Designing a minibinder against Cas2

The target surface in question belongs to the bacterial CRISPR-associated endoribonuclease Cas2. It combines a lysine-rich helical face, strand residues that include an arginine and tyrosines, and loops, among them a hydrophobic stretch near the C-terminus.

Target sequence: MLIISYDIANDKIRTKFSKFLTKYGRRIQYSVYEIQNSDRLLSVIQAEIEGTFEPQFSPADTVLIVPISLADEKKIIKYGYGANDDLDFLFIE

The binder is a 65-residue miniprotein with three helices.

Starting sequence: SEAIEDAYIDYVEGIVKGAPSTAEAVRLTAELVRTTEDPELRLIAELYFERQQRRLRRERAAALQ

The predicted pose of the binder on its target:
């Protein structure tokens, strides 16, 4: 998988970025997305970041893309309550 | 389109900024998620709902200190 984590100060730019990532994966934390590890998909995502989003970043804004092997995916450790992966489930309650 | 996206973002931001409290912002965005039939507007409302929920949790945590 690809883990994409971001810290974007401007609310409108952050919203557009979150919406963009939802096309390719799912949100697993507030500013963290899980995306399929595909070279083609990574190239599309990098092109959009470089062409559309990065020019709009403030100086402190960052995006991290971390590739994780299938073997290391199984080693991911989570702590805390409410670790639901389905945001729509949370709204139903 | 980008124009529709910007209009939806401005609409939901207006709801959040117009709310008298973070708790009301949570309620209003949750209602929008449940009632809208447009998937793009629903997605944007979901993103603002989660953002307001996080803000509310931080406010409540600060109030316990």
């Amino acid at each position: 998988m690809l883990i994409i984590s971001y810290d974007i100060a401007n609310d409108k730019i952050r919203t557009k970025f979150s919406k963009f990532l939802t096309k390719y994966g799912r949100r697993i934390q507030y500013s963290v997305y899980e995306i399929q590890n595909s070279d083609r998909l990574l190239s599309v995502i990098q092109a959009e970041i470089e062409g559309t989003f990065e020019p709009q970043f403030s100086p402190a804004d960052t995006v991290l893309i971390v590739p994780i092997s299938l073997a290391d995916e199984k080693k991911i450790i989570k702590y805390g309550y409410g670790a639901n992966d389905d945001l729509d489930f949370l709204f139903i309650e | 389109s980008e124009a529709i996206e910007d209009a939806y973002i401005d609409y939901v931001e207006g709801i959040v900024k117009g709310a008298p409290s973070t708790a009301e912002a949570v309620r209003l965005t949750a209602e929008l998620v449940r009632t809208t039939e447009d998937p793009e507007l629903r997605l944007i409302a979901e993103l603002y709902f989660e953002r307001q929920q996080r803000r509310l949790r931080r406010e409540r945590a600060a109030a316990l200190q």

All structures and binding changes described here are predictions from a computational model, not experimental observations. Each variant is made from the best design so far, called the parent, and is compared with it. The starting design cannot be placed on the target with confidence, so its contacts are unknown.

Variant 1. E40I+L47K+R54V alters helix 3, making two charged residues hydrophobic and giving a leucine's place to a positive charge. Predicted affinity falls. The variant has no reliable placement either, so the loss cannot be traced to a contact or to any one change.

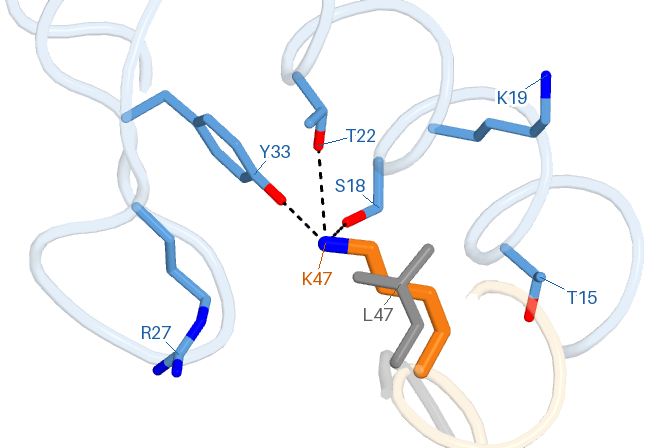
Close-up of L47K, with the old side chain in gray, the new one in orange, and target residues including Thr15, Ser18 and Lys19 in blue. The close-ups each come from a single predicted structure, whose polar contacts are dashed; some don't hold up in repeat predictions, and the text doesn't count them.

Variant 2. L43G+F49H+R54Q removes a leucine side chain from helix 3, makes an aromatic ring more polar and neutralizes an arginine. The predicted effect is negative, and the binding mode remains uncertain. Glycine tends to weaken helices, and less hydrophobic surface is available for burial, but neither explanation is tested separately.

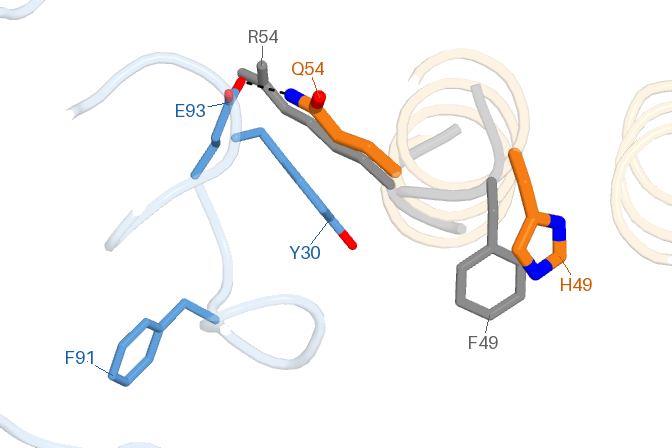
R54Q and F49H, shown with target Tyr30, Phe91 and Glu93.

Variant 3. I9V+Y48F+E50F trims an isoleucine on helix 1 and, on helix 3, removes a tyrosine hydroxyl and exchanges an acid for an aromatic ring. The combination is predicted to destabilize the complex. With no dependable structure, the cause stays open.

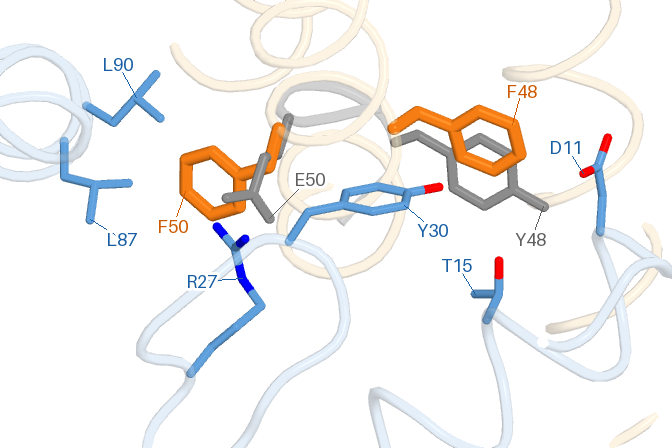
E50F and Y48F, with target residues including Asp11, Thr15, Arg27 and Tyr30.

Variant 4. E46I replaces a helix 3 glutamate, whose partners are unknown, with a branched hydrophobic residue. Predicted affinity is essentially unchanged, and the parent stays. This change alone does not settle the binder into a definite position.

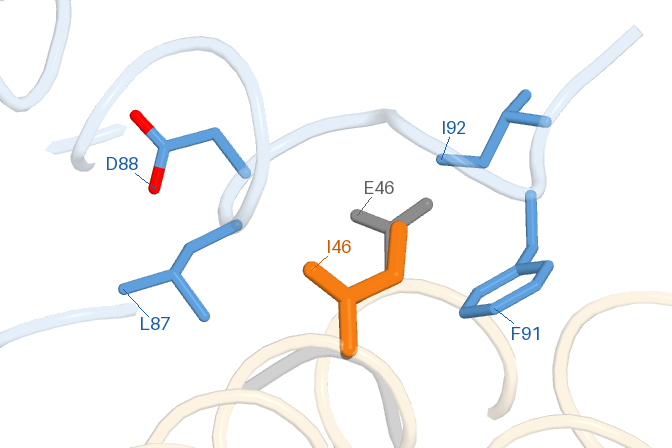
E46I, with target Leu87, Asp88, Phe91 and Ile92.

Variant 5. E5H exchanges a negative charge near the start of helix 1 for a mostly neutral ring. Predicted affinity decreases. No trustworthy contacts are available, though losing an acid could plausibly weaken attraction to a lysine-rich surface.

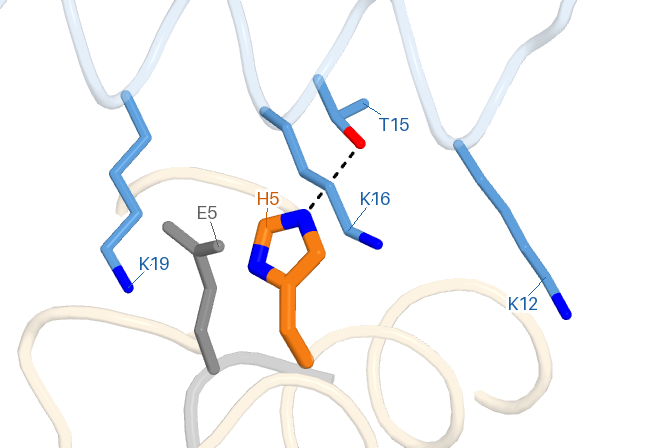
E5H, with target Lys12, Thr15, Lys16 and Lys19.

Variant 6. E5W+D6W+L47K puts tryptophans in place of two neighboring acids on helix 1 and a lysine in place of a helix 3 leucine. Together they have a negative predicted effect. Placement is still uncertain; the added bulk and the shift toward positive charge are both possible causes.

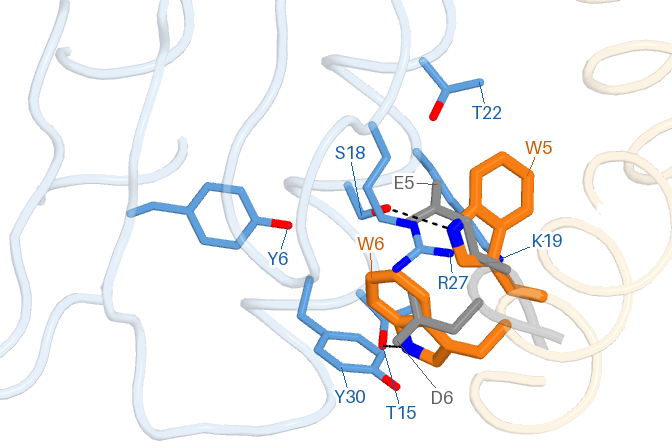
D6W and E5W, with the old binder laid onto the new pose and target residues including Tyr6, Lys19, Arg27 and Tyr30.

Variant 7. D6R reverses a single charge on helix 1, from negative to positive. Predicted affinity falls, and the starting design remains the parent. Repulsion from the target's basic residues is a reasonable guess, although no reliable structure supports it.

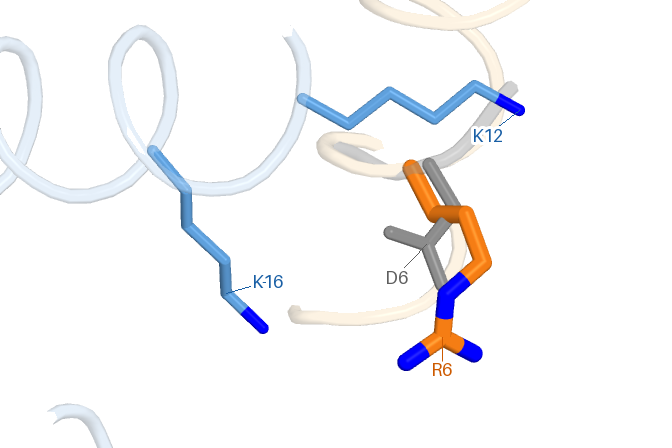
D6R, with target Lys12 and Lys16.

Variant 8. E13D+E46I+R58E shortens an acid on helix 1 and, on helix 3, introduces an isoleucine and reverses a charge. Predicted affinity rises sharply, and this variant becomes the parent. The binder now takes a well-defined position. Its Asp13 rests against target Lys12, though close to the like charge of target Asp11. Its Ile46 only grazes target Phe91, and its Glu58 has no lasting contact. Since E46I alone is neutral in variant 4, the gain appears to need at least one of the other changes, perhaps in concert with it. These modest contacts do not explain the size of the effect.

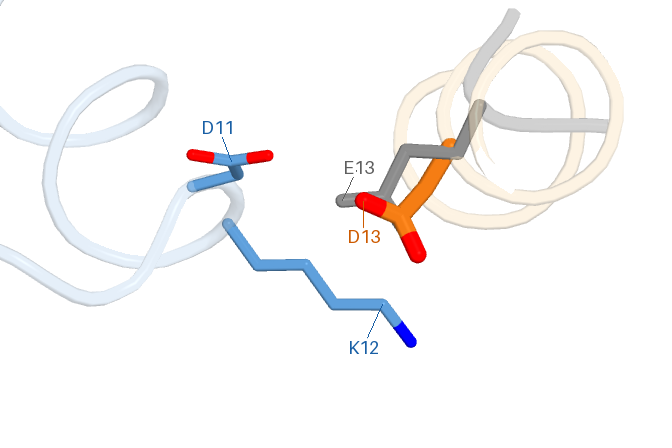
E13D, with target Asp11 and Lys12.

Variant 9. E50M replaces a helix 3 glutamate that forms a salt bridge with target Arg27 and lies against target Phe91. The change is predicted to destabilize the complex. Met50 touches target Arg27, Ala83 and Leu87, binder Val33 and Phe49 reach target Leu90, and binder Arg57 gains a hydrogen bond to target Tyr30. However, the bridge to Arg27 is gone, and binder Arg51 loses its salt bridge to target Asp11 and its hydrogen bonds to the backbone of target Ile8 and Ala9. The extra packing apparently cannot repay these polar losses.

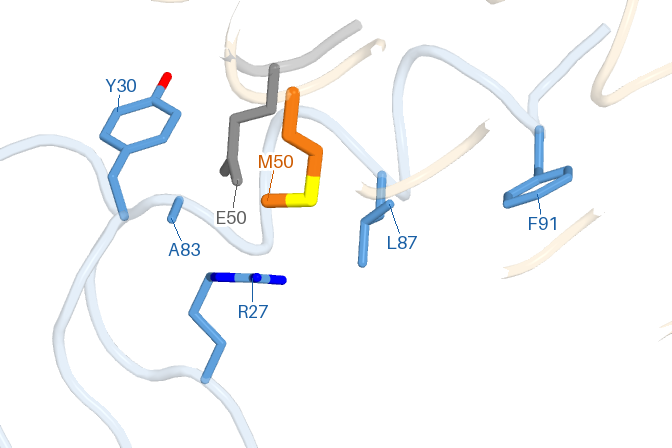
E50M, with target Arg27, Tyr30, Ala83, Leu87 and Phe91.

Variant 10. D10Q puts a neutral amide on helix 1 where an aspartate pairs with target Lys12. Predicted affinity decreases. Gln10 merely brushes that lysine, while binder Ile46 gains contact with target Leu90. The likely lesson is that polarity alone is no substitute for a complementary charge here.

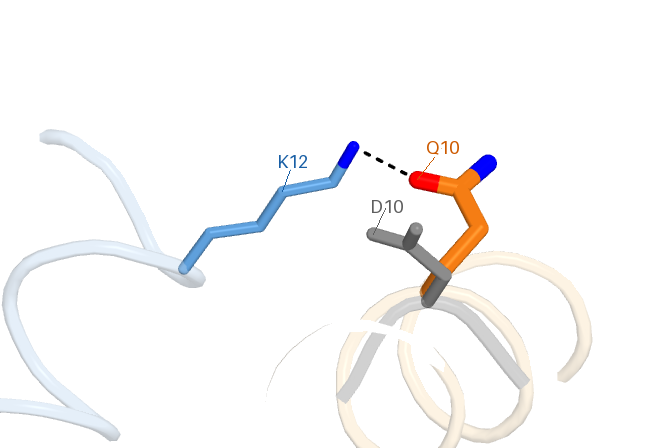
D10Q, with target Lys12.

Variant 11. I44V+E50N+R54N shortens three residues of helix 3. In the parent, Ile44 lies against target Lys19, Glu50 pairs with target Arg27 and touches Phe91, and Arg54 rests on target Tyr30. The predicted effect is negative. The new residues still reach Lys19, Arg27 and Tyr30, respectively, but Asn50 cannot form a salt bridge. Binder Arg51 also loses hydrogen bonds to target Tyr30 and the Ile8 backbone, and binder Arg55 loses its bridge to target Asp11. The resemblance to variant 9 suggests a role for position 50, though the other changes may contribute.

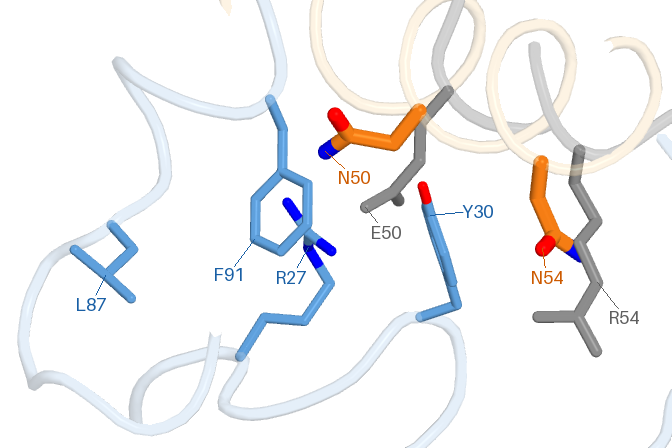
E50N and R54N, with target Arg27, Tyr30, Leu87 and Phe91.

Variant 12. D10F+D13A+R54K replaces two helix 1 aspartates that contact target Lys12, the first through a salt bridge, along with the arginine on target Tyr30. Predicted affinity falls steeply, and the binder no longer has a definite placement. Stripping the acids from around Lys12 is a plausible cause, in line with variant 10, but their share cannot be separated from that of R54K.

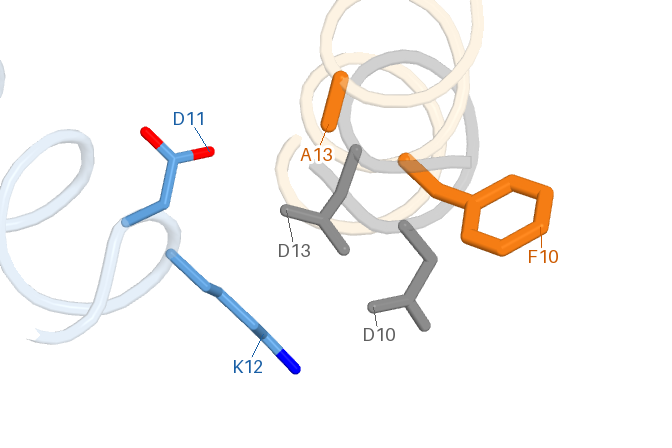
D13A and D10F, with target Asp11 and Lys12.

Variant 13. R54H exchanges the helix 3 arginine resting on target Tyr30 for histidine. Predicted affinity increases, and the change is carried forward into a new parent. His54 touches the same tyrosine, so no new partner accounts for the gain. A compact, flat ring may fit the aromatic side chain better than a long, flexible arginine, with less freedom to lose on binding.

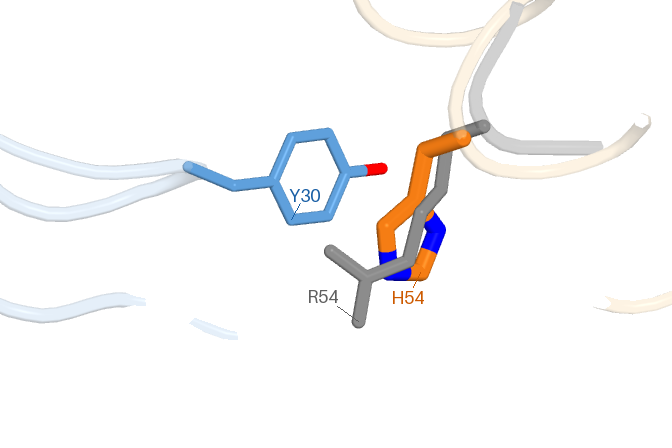
R54H, with target Tyr30.

Variant 14. Y8R+E40G+H54R changes a helix 1 tyrosine with no persistent target contact, a helix 3 glutamate bridged to target Lys19, and the histidine on target Tyr30. The set is predicted to destabilize the complex greatly. Neither Arg8 nor Gly40 engages the target, while Arg54 stays on Tyr30. Binder Ile44 gains contact with target Thr15, but binder Leu47 and Glu50 lose their packing against target Lys19 and Arg27, respectively. Undoing variant 13 probably accounts for part of the loss; the missing salt bridge and a glycine within a helix may add to it.

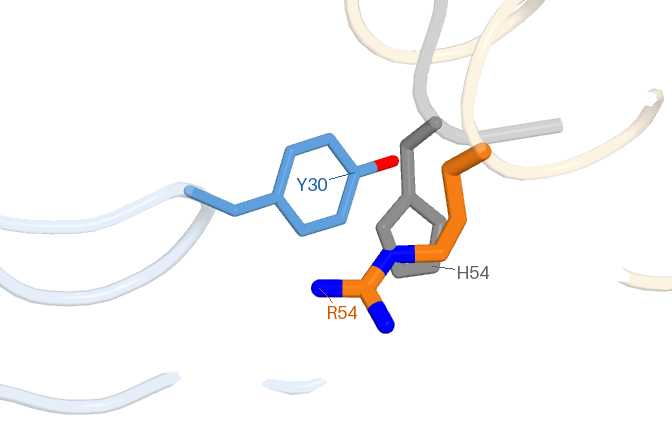
H54R, with target Tyr30.

Variant 15. E50I replaces the glutamate that, in this parent, lies against target Arg27 and Tyr30 and pairs with the arginine's charge. Predicted affinity decreases. Ile50 keeps both neighbors but not the salt bridge, and binder Arg51 loses its hydrogen bond to the backbone of target Ile8. With methionine and isoleucine each tried alone, the inference is that this position needs its carboxylate, perhaps also to help keep Arg51 in place.

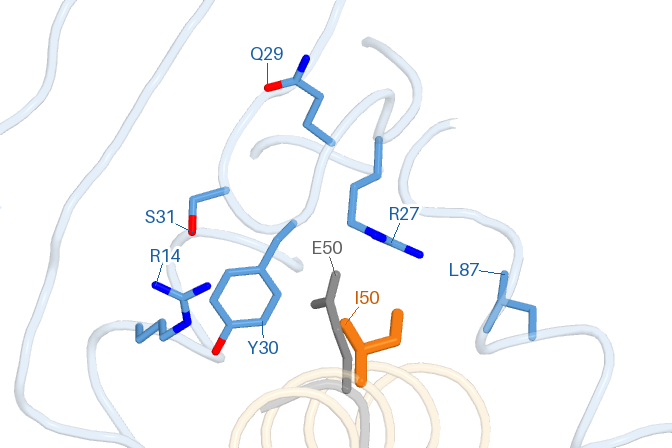
E50I, with target residues including Arg14, Arg27 and Tyr30.

Variant 16. E5N changes a helix 1 glutamate that lies against target Lys16 and Lys19 and forms a salt bridge with the latter. The predicted effect is negative. The shorter, neutral Asn5 hardly reaches Lys19, and packing is also lost between binder Glu40 and that lysine, and between binder Glu50 and target Tyr30. Together with variant 5, this suggests that negative charge, and possibly reach, matters at position 5.

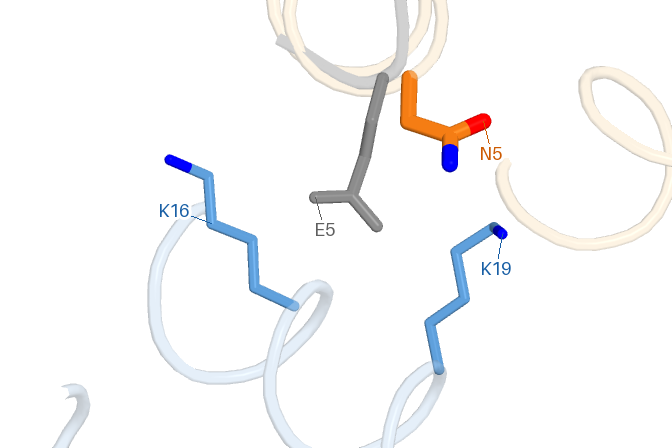
E5N, with target Lys16 and Lys19.

Variant 17. H54I puts a branched aliphatic side chain in place of the ring resting on target Tyr30. There is a large fall in predicted affinity. Ile54 still touches the tyrosine, but binder Leu47 and Glu50 lose packing against target Lys19 and Arg27, and binder Arg51 loses its bond to the backbone of target Ile8. Hydrophobicity alone seems insufficient. Branching close to the backbone may shift how helix 3 sits, whereas histidine and, less favorably, arginine can each offer the tyrosine a flat group.

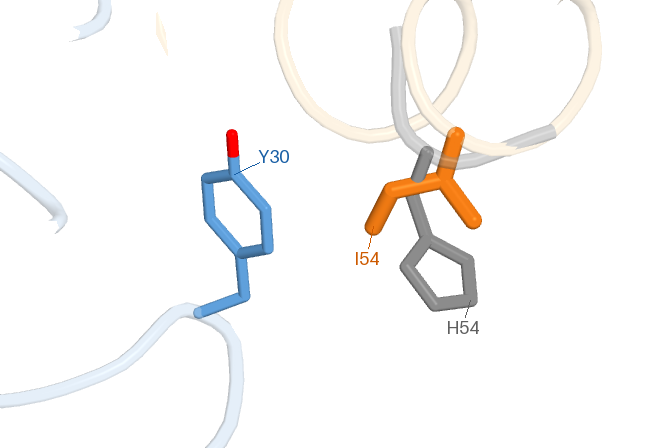
H54I, with target Tyr30.

Variant 18. R34E reverses the charge of a helix 2 residue that leans on target Ile92. Predicted affinity holds about level, and the parent is kept. Glu34 makes no lasting contact with the target, which suggests that the arginine's contact contributes little.

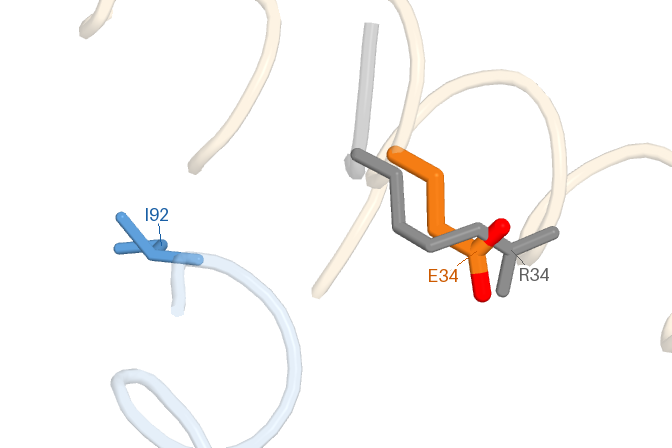
R34E, with target Ile92.

The best design overall is variant 13, which carries E13D+E46I+R54H+R58E relative to the start. Its predicted affinity is far higher than that of the starting design, and its interface is modelled with confidence.

Final sequence: SEAIEDAYIDYVDGIVKGAPSTAEAVRLTAELVRTTEDPELRLIAILYFERQQHRLREERAAALQ

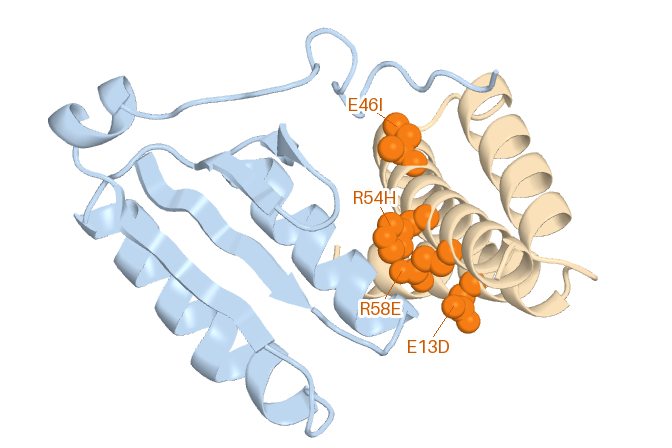
The whole final complex, with the target in pale blue, the binder in pale orange and the side chains that differ from the start as orange spheres.

The predictions favor a binder that meets the target's helical lysines with acids. Binder Glu5 and Glu40 pair with target Lys19, binder Asp6 with target Lys16, and binder Asp10 with target Lys12. Single changes support negative charge at positions 5, 6 and 10, while position 40 is changed only in combinations. Binder Ile9, Leu43, Ile44, Leu47 and Tyr48 supply nonpolar packing along the same face, although none is tested alone.

On helix 3, the predictions favor glutamate at position 50, opposite target Arg27, and histidine over arginine or isoleucine at position 54, against target Tyr30. Between them, binder Arg51 hydrogen-bonds to Tyr30 and to the target backbone at Ile8 and Ala9, and it joins binder Lys17 and Arg55 in pairing with target Asp11. Arg51 is never changed, but its bonds are lost in several variants with lower predicted affinity, so it looks worth preserving. At the target's hydrophobic tail, binder Val33, Ile46 and Phe49 cover Leu90, while binder position 34 tolerates either charge.

By these predictions, the things to avoid are neutralizing or reversing the acids that face the target's lysines, placing isoleucine at binder position 54, and trading the salt bridge at binder position 50 for hydrophobic packing.